Side-chain replacements in a minibinder against a molybdate transport regulator

The target, from the molybdate transport system regulatory protein of Seleniivibrio: MNVLEAKILHYRTSGQIIICELDTFGENATAVLLDSPSELKYIFEGNTVNMLFKETEVIIATGEIGQLSLNNRFPARITAMEKGEIFTSLALDFGTGIESVITTKSVERLGLAVGTEVTALIKANEIAIGRRD

The starting design, an 86-residue minibinder: GDQPRDARLFLEIFARLSPKNKGILVKYTYHAAFPPSAVLEIDRDVERAAGGDSDRAARFVAERYPGVFASPRAQRFLLAVEDELQ

Backbone model:
């Protein structure tokens, strides 16, 4: 699980949906949540929270990226790779560290290596928010 | 029966993997089955129980979270992994 410190910049509600705009290490991020009364207590502007997202939900792109519906795009660099027969785990840096897990065939197809500059893509609805305190 | 069959795909793949990829398989099977907030706690529980041992992790998850193998999201993940093995 990736756990990133973030500050809530704005939020709004639409029915039971909460849409949060966050700052994490200088990058803007968007999280889309289903609300609950307990979660609403710590979702307010200026609060520092944790962004939570699965390593398998971090999509890797190389080269020029067209227009995408994805909200979260983090320019990053691969700092480490652990290749297995099916899975490869990637350590990524964009001012802080995150992990991505993709298939080893994808690593080979994309020509990924330590030092490769990539874009990490995460859908807004794959990010949860957790309390830090 | 259906319950042993639900775990059959996982066990078939697990048997074919190196220890490192066995551990990844266990982790991302339950990552597929549960939302991020639950997964964060499960990650911590698995680390405490197994300490990086993939066989212990598999047994712990199967015992503590048996519904993982009935999850449609977990089964779709396992099918994608099986396709990579071909």
């Amino acid at each position: 699980m990736n756990v990133l410190e973030a500050k809530i910049l704005h939020y709004r509600t639409s029915g039971q949906i909460i849409i949060c705009e966050l700052d994490t290490f200088g990058e803007n991020a968007t999280a889309v949540l289903l609300d609950s009364p307990s979660e609403l207590k710590y979702i307010f502007e200026g609060n520092t929270v944790n962004m939570l997202f699965k390593e398998t939900e971090v999509i890797i792109a190389t080269g020029e990226i067209g227009q995408l519906s994805l909200n979260n795009r983090f320019p990053a660099r691969i700092t480490a790779m652990e290749k297995g027969e099916i899975f490869t785990s990637l350590a990524l840096d964009f001012g802080t560290g995150i992990e991505s897990v993709i298939t080893t065939k994808s690593v080979e197809r994309l020509g990924l290596a330590v030092g490769t500059e990539v874009t990490a893509l995460i859908k807004a609805n794959e990010i949860a928010i957790g309390r830090r305190d | 029966g259906d319950q042993p069959r639900d775990a059959r795909l996982f066990l078939e793949i697990f048997a074919r993997l190196s220890p490192k990829n066995k551990g990844i398989l266990v982790k991302y099977t339950y990552h597929a089955a549960f939302p991020p907030s639950a997964v964060l706690e499960i990650d911590r529980d698995v680390e405490r129980a197994a300490g990086g041992d993939s066989d212990r992790a598999a047994r712990f998850v199967a015992e503590r979270y048996p519904g993982v193998f009935a999850s449609p999201r977990a089964q779709r993940f396992l099918l994608a992994v099986e396709d990579e093995l071909q």

The site has two neighboring parts. In one, the target's G84–I86 loop runs into a strand at F87, facing the early part of binder helix 2 and one side of helix 6. In the other, target M1, V3, L52 and A128 offer a nonpolar surface to binder helix 3, bordered by target K54, E55 and T56. All structures and outcomes here are computed predictions, not experimental measurements. Each trial modifies the reference, meaning the best design so far, which is initially the starting design.

Trial 1. K27R is predicted to be tolerated, with no real change in rank. Lysine on binder helix 2 forms a salt bridge with target E55, and arginine forms the same one, so either positive side chain appears to serve. The reference keeps K27.

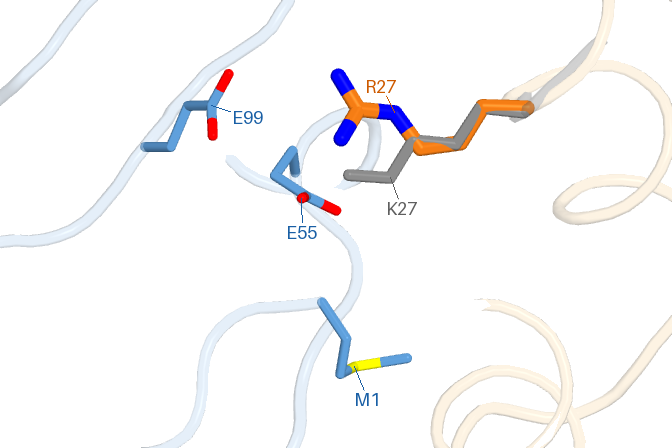
K27R near target M1, E55 and E99, with the old side chain in gray, the new one in orange and target residues in blue. Here and below, any dashes link polar atoms that lie close in one sampled model; some don't hold up in repeat predictions, and the text doesn't count them.

Trial 2. N21V ranks far worse and is dropped. The asparagine, on helix 2, lies against target G84 and F87 and hydrogen-bonds to the backbone of target E85, I86 and F87. Valine has no polar group to make those bonds, which probably explains the loss, although the variant cannot be placed reliably on the target.

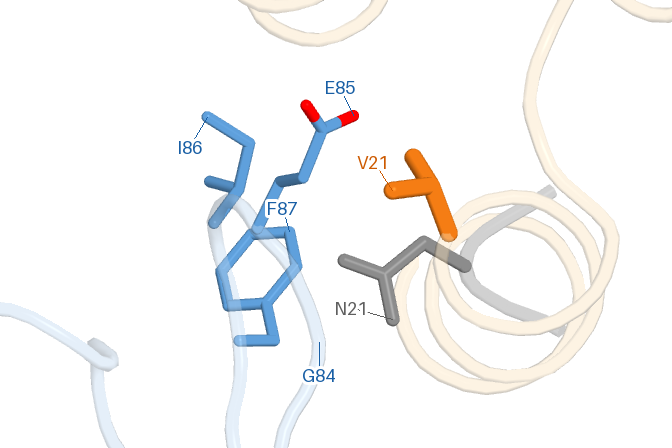
N21V beside target G84, E85, I86 and F87.

Trial 3. Y28S/D43F underperforms by a wide margin in silico, and neither replacement is kept. Binder Y28 rests against target E55, T56 and V101, while D43 on helix 3 hydrogen-bonds to the backbone of target M1. Serine removes the ring, and phenylalanine cannot make that bond. With no dependable model of the complex, the damage cannot be assigned to either one.

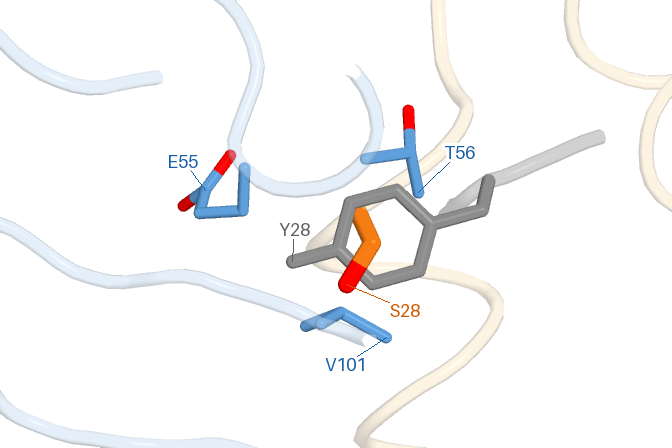
Y28S with target E55, T56 and V101.

Trial 4. Q86L leaves the ranking about where it was. The binder's C-terminal glutamine has no lasting contact with the target, and leucine only grazes target K105. This position seems too peripheral for a hydrophobic side chain to matter, and the reference is unchanged.

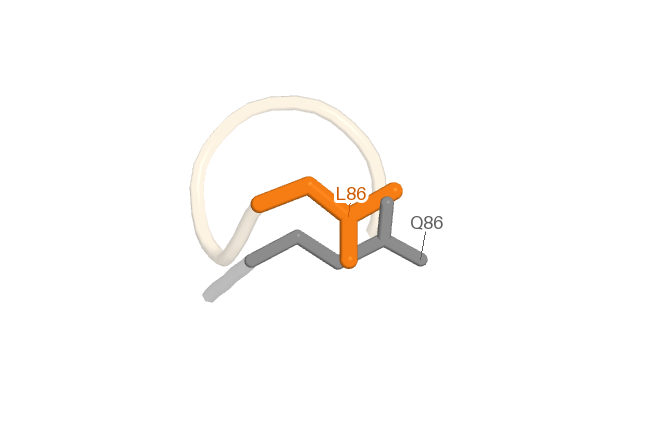
Q86L, with no target residue near enough to be drawn.

Trial 5. N21D ranks higher and becomes the reference. Aspartate preserves the hydrogen bonds to the backbone of target E85, I86 and F87 and adds packing against I86. Nearby, binder K20 comes to lie against target K83 and G84, while binder S18 loses its hydrogen bonds to target E85. A carboxylate is a strong acceptor for backbone NH groups, which may outweigh the cost of placing a negative charge near that glutamate.

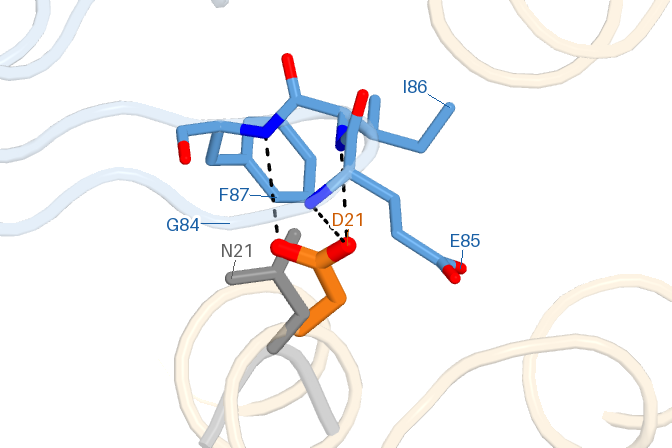
N21D beside target G84, E85, I86 and F87.

Trial 6. K20V is computed to be favorable and is carried forward with D21. The lysine, on helix 2, makes a salt bridge with target E82 and a hydrogen bond to its backbone. Valine gives up both but still fits against target E82, K83 and G84. Packing shifts around it: binder S18 and I24 gain target E85 and V101 respectively, while binder D21 loses packing against target F87 and Y28 against target E55 and V101. Perhaps a compact side chain covers this surface at less cost than immobilizing a flexible lysine.

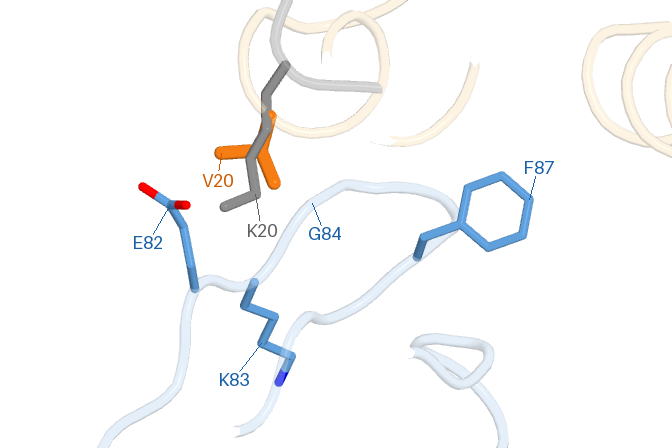
K20V with target E82, K83, G84 and F87.

Trial 7. V20K/Y28Q ranks lower, so the reference stands. The restored lysine touches only target E82, without valine's reach to K83 and G84, and glutamine keeps tyrosine's contact with target T56. Gains elsewhere, including a hydrogen bond from binder H31 to target E55, evidently do not compensate. The result agrees with the earlier preference for valine, though Y28Q may also contribute.

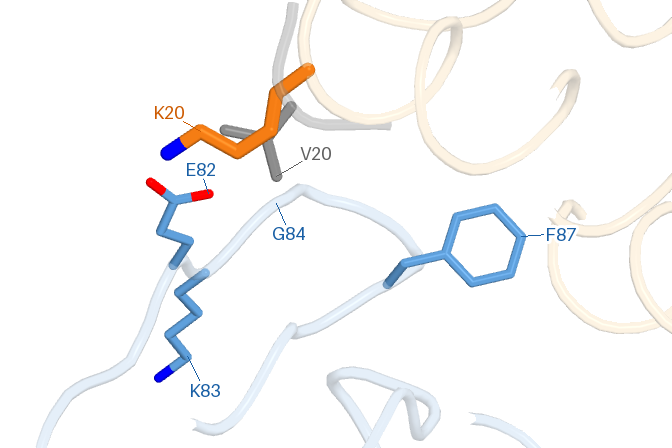
V20K with target E82, K83, G84 and F87.

Trial 8. Y28R/H31R ranks level with the reference and is not adopted. Binder R28 retains contact with target T56 and extends to F87. R31 keeps the backbone hydrogen bond to target K54, leans against that residue and forms a salt bridge with target E55. However, binder K27 loses its own bridge to E55, and D43 its bond to target M1, so the pair appears to trade old interactions for new ones.

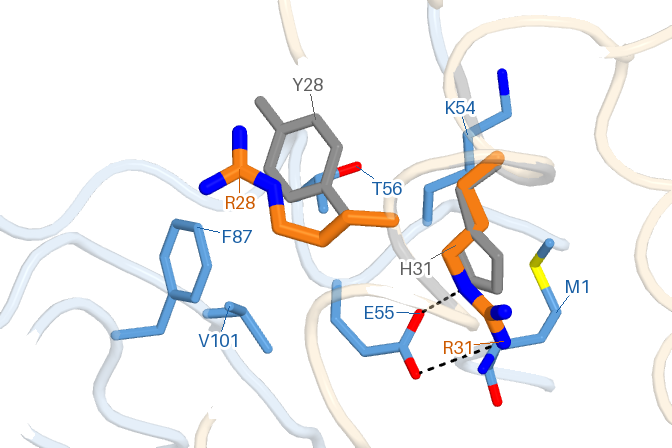
Y28R/H31R among target M1, K54, E55, T56, F87 and V101.

Trial 9. S37R is predicted to be neutral, and serine stays. From helix 3, serine only brushes target L52, whereas arginine makes a salt bridge with target E39 and hydrogen bonds to target Y42 and the backbone of I129. The contacts alone do not explain the lack of gain; desolvating and ordering a long charged side chain may cost as much as they return.

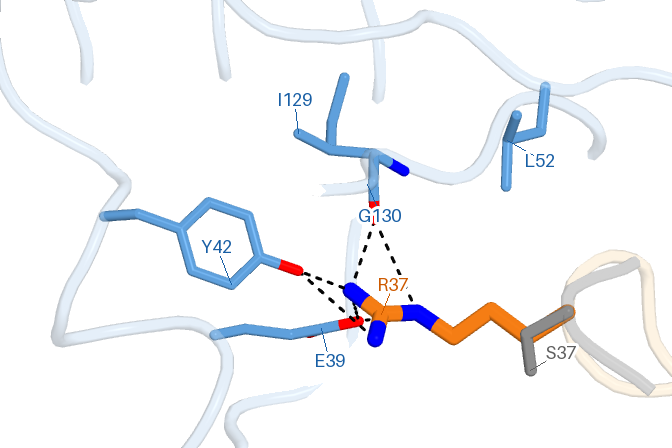
S37R with target E39, Y42, L52, I129 and G130.

Trial 10. D21L is predicted to be severely damaging and is discarded. Leucine touches target I86 but makes none of aspartate's hydrogen bonds to the target backbone at E85–F87. Other contacts rearrange, including a new salt bridge from binder K27 to target E99, without rescuing the design. Since leucine is branched much like aspartate, the missing polar atoms are the likely cause.

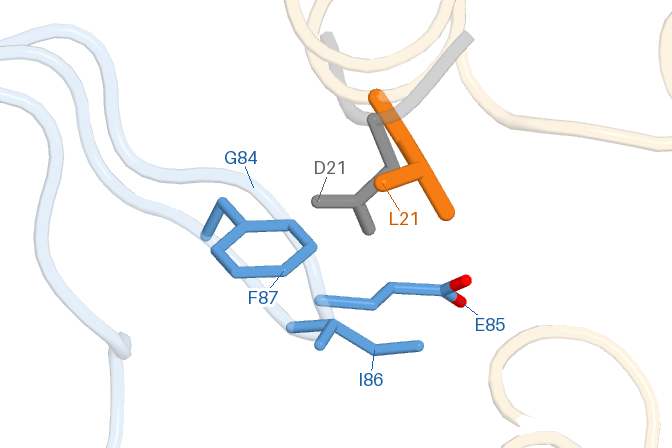
D21L beside target G84, E85, I86 and F87.

Trial 11. D21F ranks far lower, and the reference keeps D21. The ring lies against target G84, E85, I86 and F87, but the backbone hydrogen bonds are gone, and neighboring binder V20 loses touch with target E82 and K83. Three hydrophobic side chains of different sizes have now fared badly here, suggesting that packing cannot substitute for hydrogen bonding to this stretch of backbone.

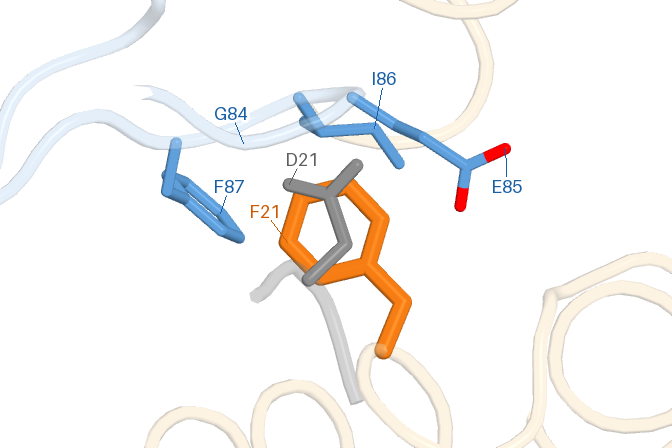
D21F beside target G84, E85, I86 and F87.

Trial 12. Y28A/V39A outperforms the reference in silico, and both replacements are carried forward. Binder Y28 had rested against target T56 and V39 against target M1; the alanines hardly reach those partners. Meanwhile, binder H31, P36 and L40 gain packing against target M1, L52 and V3 respectively, although I24 loses target V101. Smaller side chains may let helices 2 and 3 settle better onto the nonpolar surface, but the trial does not separate the two alanines' effects.

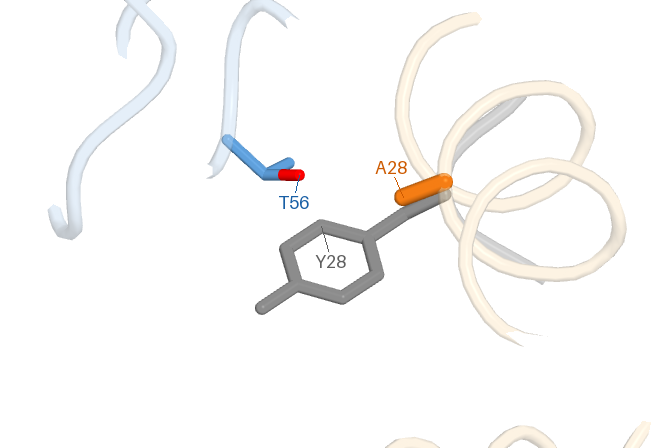
Y28A next to target T56.

Trial 13. S37Y makes no appreciable difference to the ranking. Serine has only glancing contact with target L52 and A128, while tyrosine lies along target I129 and G130 and hydrogen-bonds to the G130 backbone. Extending this edge of the interface seems to bring little, and the replacement is not kept.

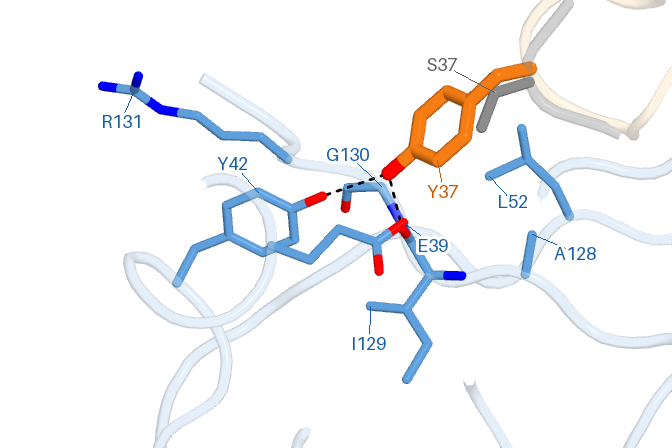
S37Y with target E39, Y42, L52, A128, I129, G130 and R131.

Trial 14. S37R, now in the presence of both alanines, again ranks about even. Arginine recovers the salt bridge with target E39 and the hydrogen bonds to target Y42 and the I129 backbone, and it meets target L52 more fully than serine does. The same result in two backgrounds suggests that these added contacts have little net value. S37 remains.

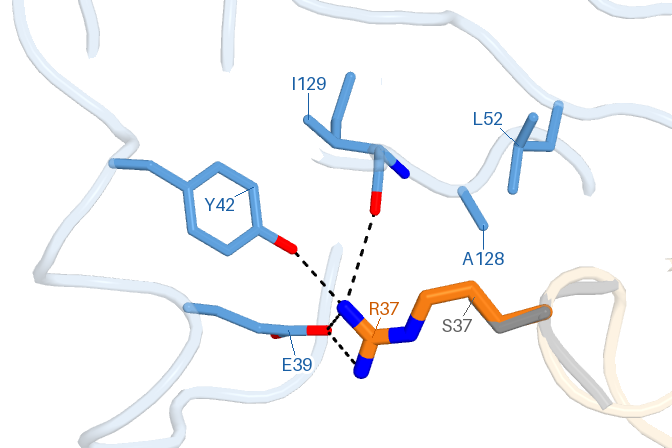
S37R with target E39, Y42, L52, A128 and I129.

Trial 15. V20T is predicted to be tolerated but does not displace the reference. Threonine keeps contact with target E82 and G84 and loses K83, while binder D21 regains packing against target F87. Threonine and valine have nearly the same shape, so compactness may count for more here than strict hydrophobicity.

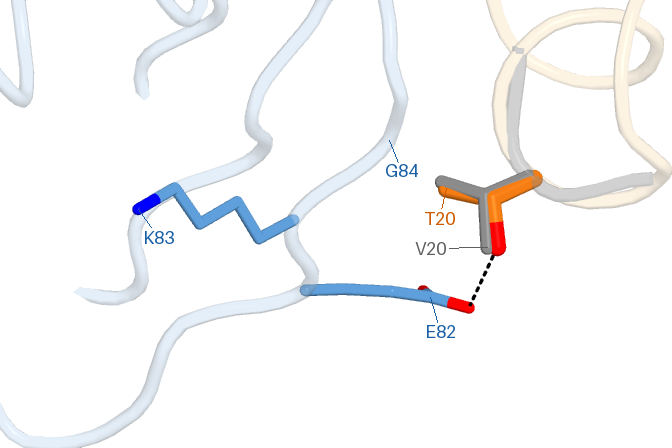
V20T with target E82, K83 and G84.

Trial 16. I24V/Q75R performs on a par with the reference in silico, and neither is retained. Valine holds isoleucine's contact with target F87 and adds V101. Position 75, on binder helix 6, has no persistent target partner as either glutamine or arginine. A salt bridge also appears between binder R73 and target E57, with no evident net benefit.

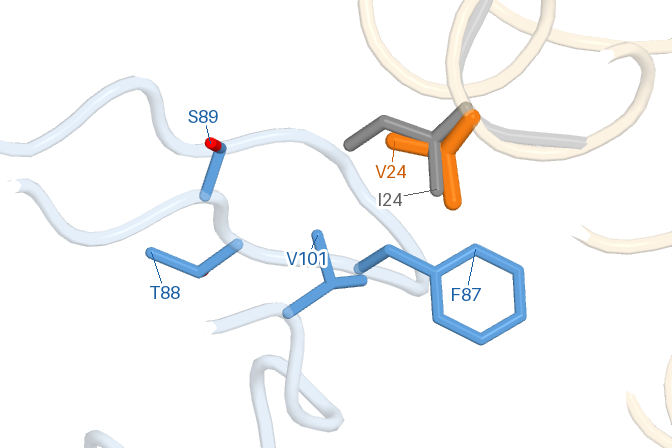
I24V with target F87, T88, S89 and V101.

Trial 17. P35I is computed to be neutral, leaving the reference as it is. The proline, in the loop before binder helix 3, only skims target K54, and isoleucine has no stable target contact. There seems to be little direct interaction here to lose.

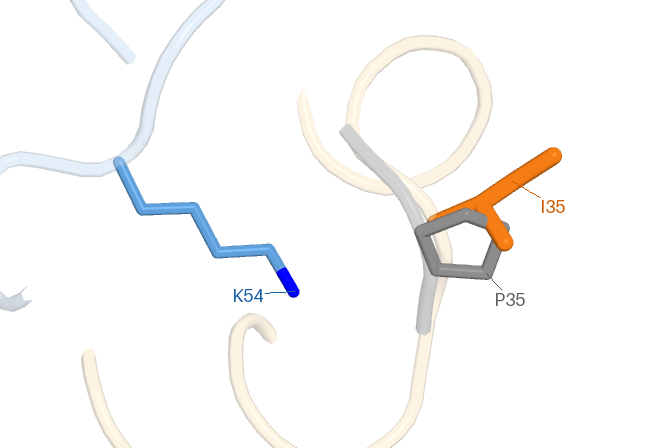
P35I near target K54.

Trial 18. H31R/P35D is computed to be unfavorable and is set aside. Arginine keeps histidine's contacts with target M1 and K54 and adds a salt bridge with E55, while aspartate, like proline, scarcely meets target K54. As in trial 8, binder K27 loses its bridge to target E55 and D43 its bond to target M1. That exchange accompanied a neutral result before, so the drop could reflect the aspartate, the changed background or the combination.

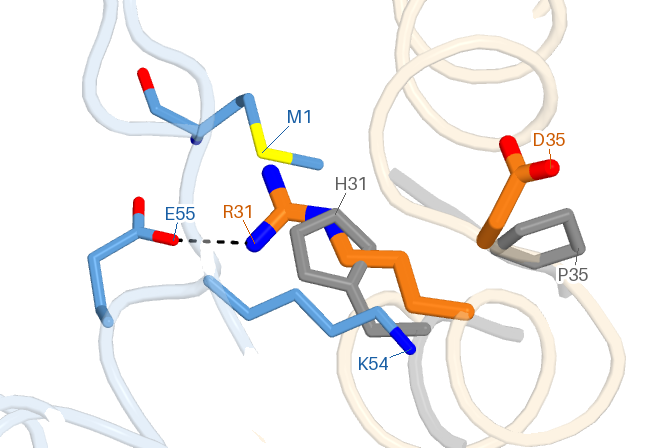
H31R/P35D with target M1, K54 and E55.

Trial 19. L17D/R73M ranks far worse and is not taken forward. Binder L17 sits in a loop, lightly touching target I86, and binder R73 lies near the like charge of target K54. The variant has no trustworthy placement on the target, and the old contacts do not explain so large a loss. Aspartate may be ill suited beside target I86, or either replacement may disturb the binder's own fold.

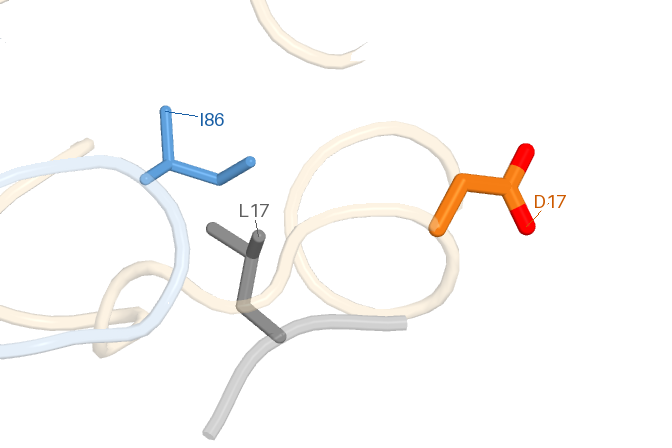
L17D near target I86, with the variant overlaid on the reference's pose.

The best design overall is that of trial 12, which carries K20V/N21D/Y28A/V39A. It ranks far better than the start, and its interface is predicted with confidence.

Its sequence: GDQPRDARLFLEIFARLSPVDKGILVKATYHAAFPPSAALEIDRDVERAAGGDSDRAARFVAERYPGVFASPRAQRFLLAVEDELQ

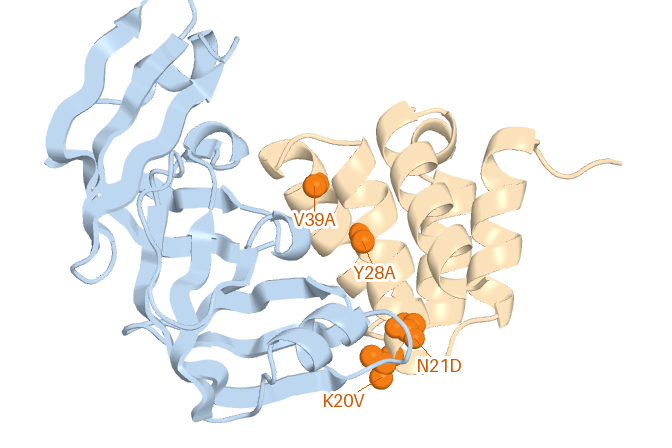
The whole final complex, with the target in pale blue, the binder in pale orange and side chains that differ from the start as orange spheres.

The predictions favor, above all, a short hydrogen-bond acceptor at binder position 21, facing the target backbone at E85–F87. Aspartate ranks above asparagine, and valine, leucine and phenylalanine all rank far below. Next door, position 20 does best with a compact side chain, valine or threonine, against target E82–G84.

Nonpolar contacts surround this anchor in the model: binder I24, F77 and V81 gather around target F87, binder L85 meets target I86, and binder P36 and L40 cover the surface around target M1 and L52. Binder K27 and E84 form salt bridges with target E55 and K105 respectively, the backbones of binder H31 and F34 bond to target K54, and binder D43 bonds to the backbone of target M1. Most of these positions are never varied alone, so their importance is inferred from the structure.

The predictions also favor alanines at binder positions 28 and 39, taken together, and give no reward for larger side chains at 37 or a leucine at the C-terminus. They argue against the pairs Y28S/D43F, V20K/Y28Q, H31R/P35D and L17D/R73M, and most clearly against exchanging the hydrogen bonds at position 21 for hydrophobic contact.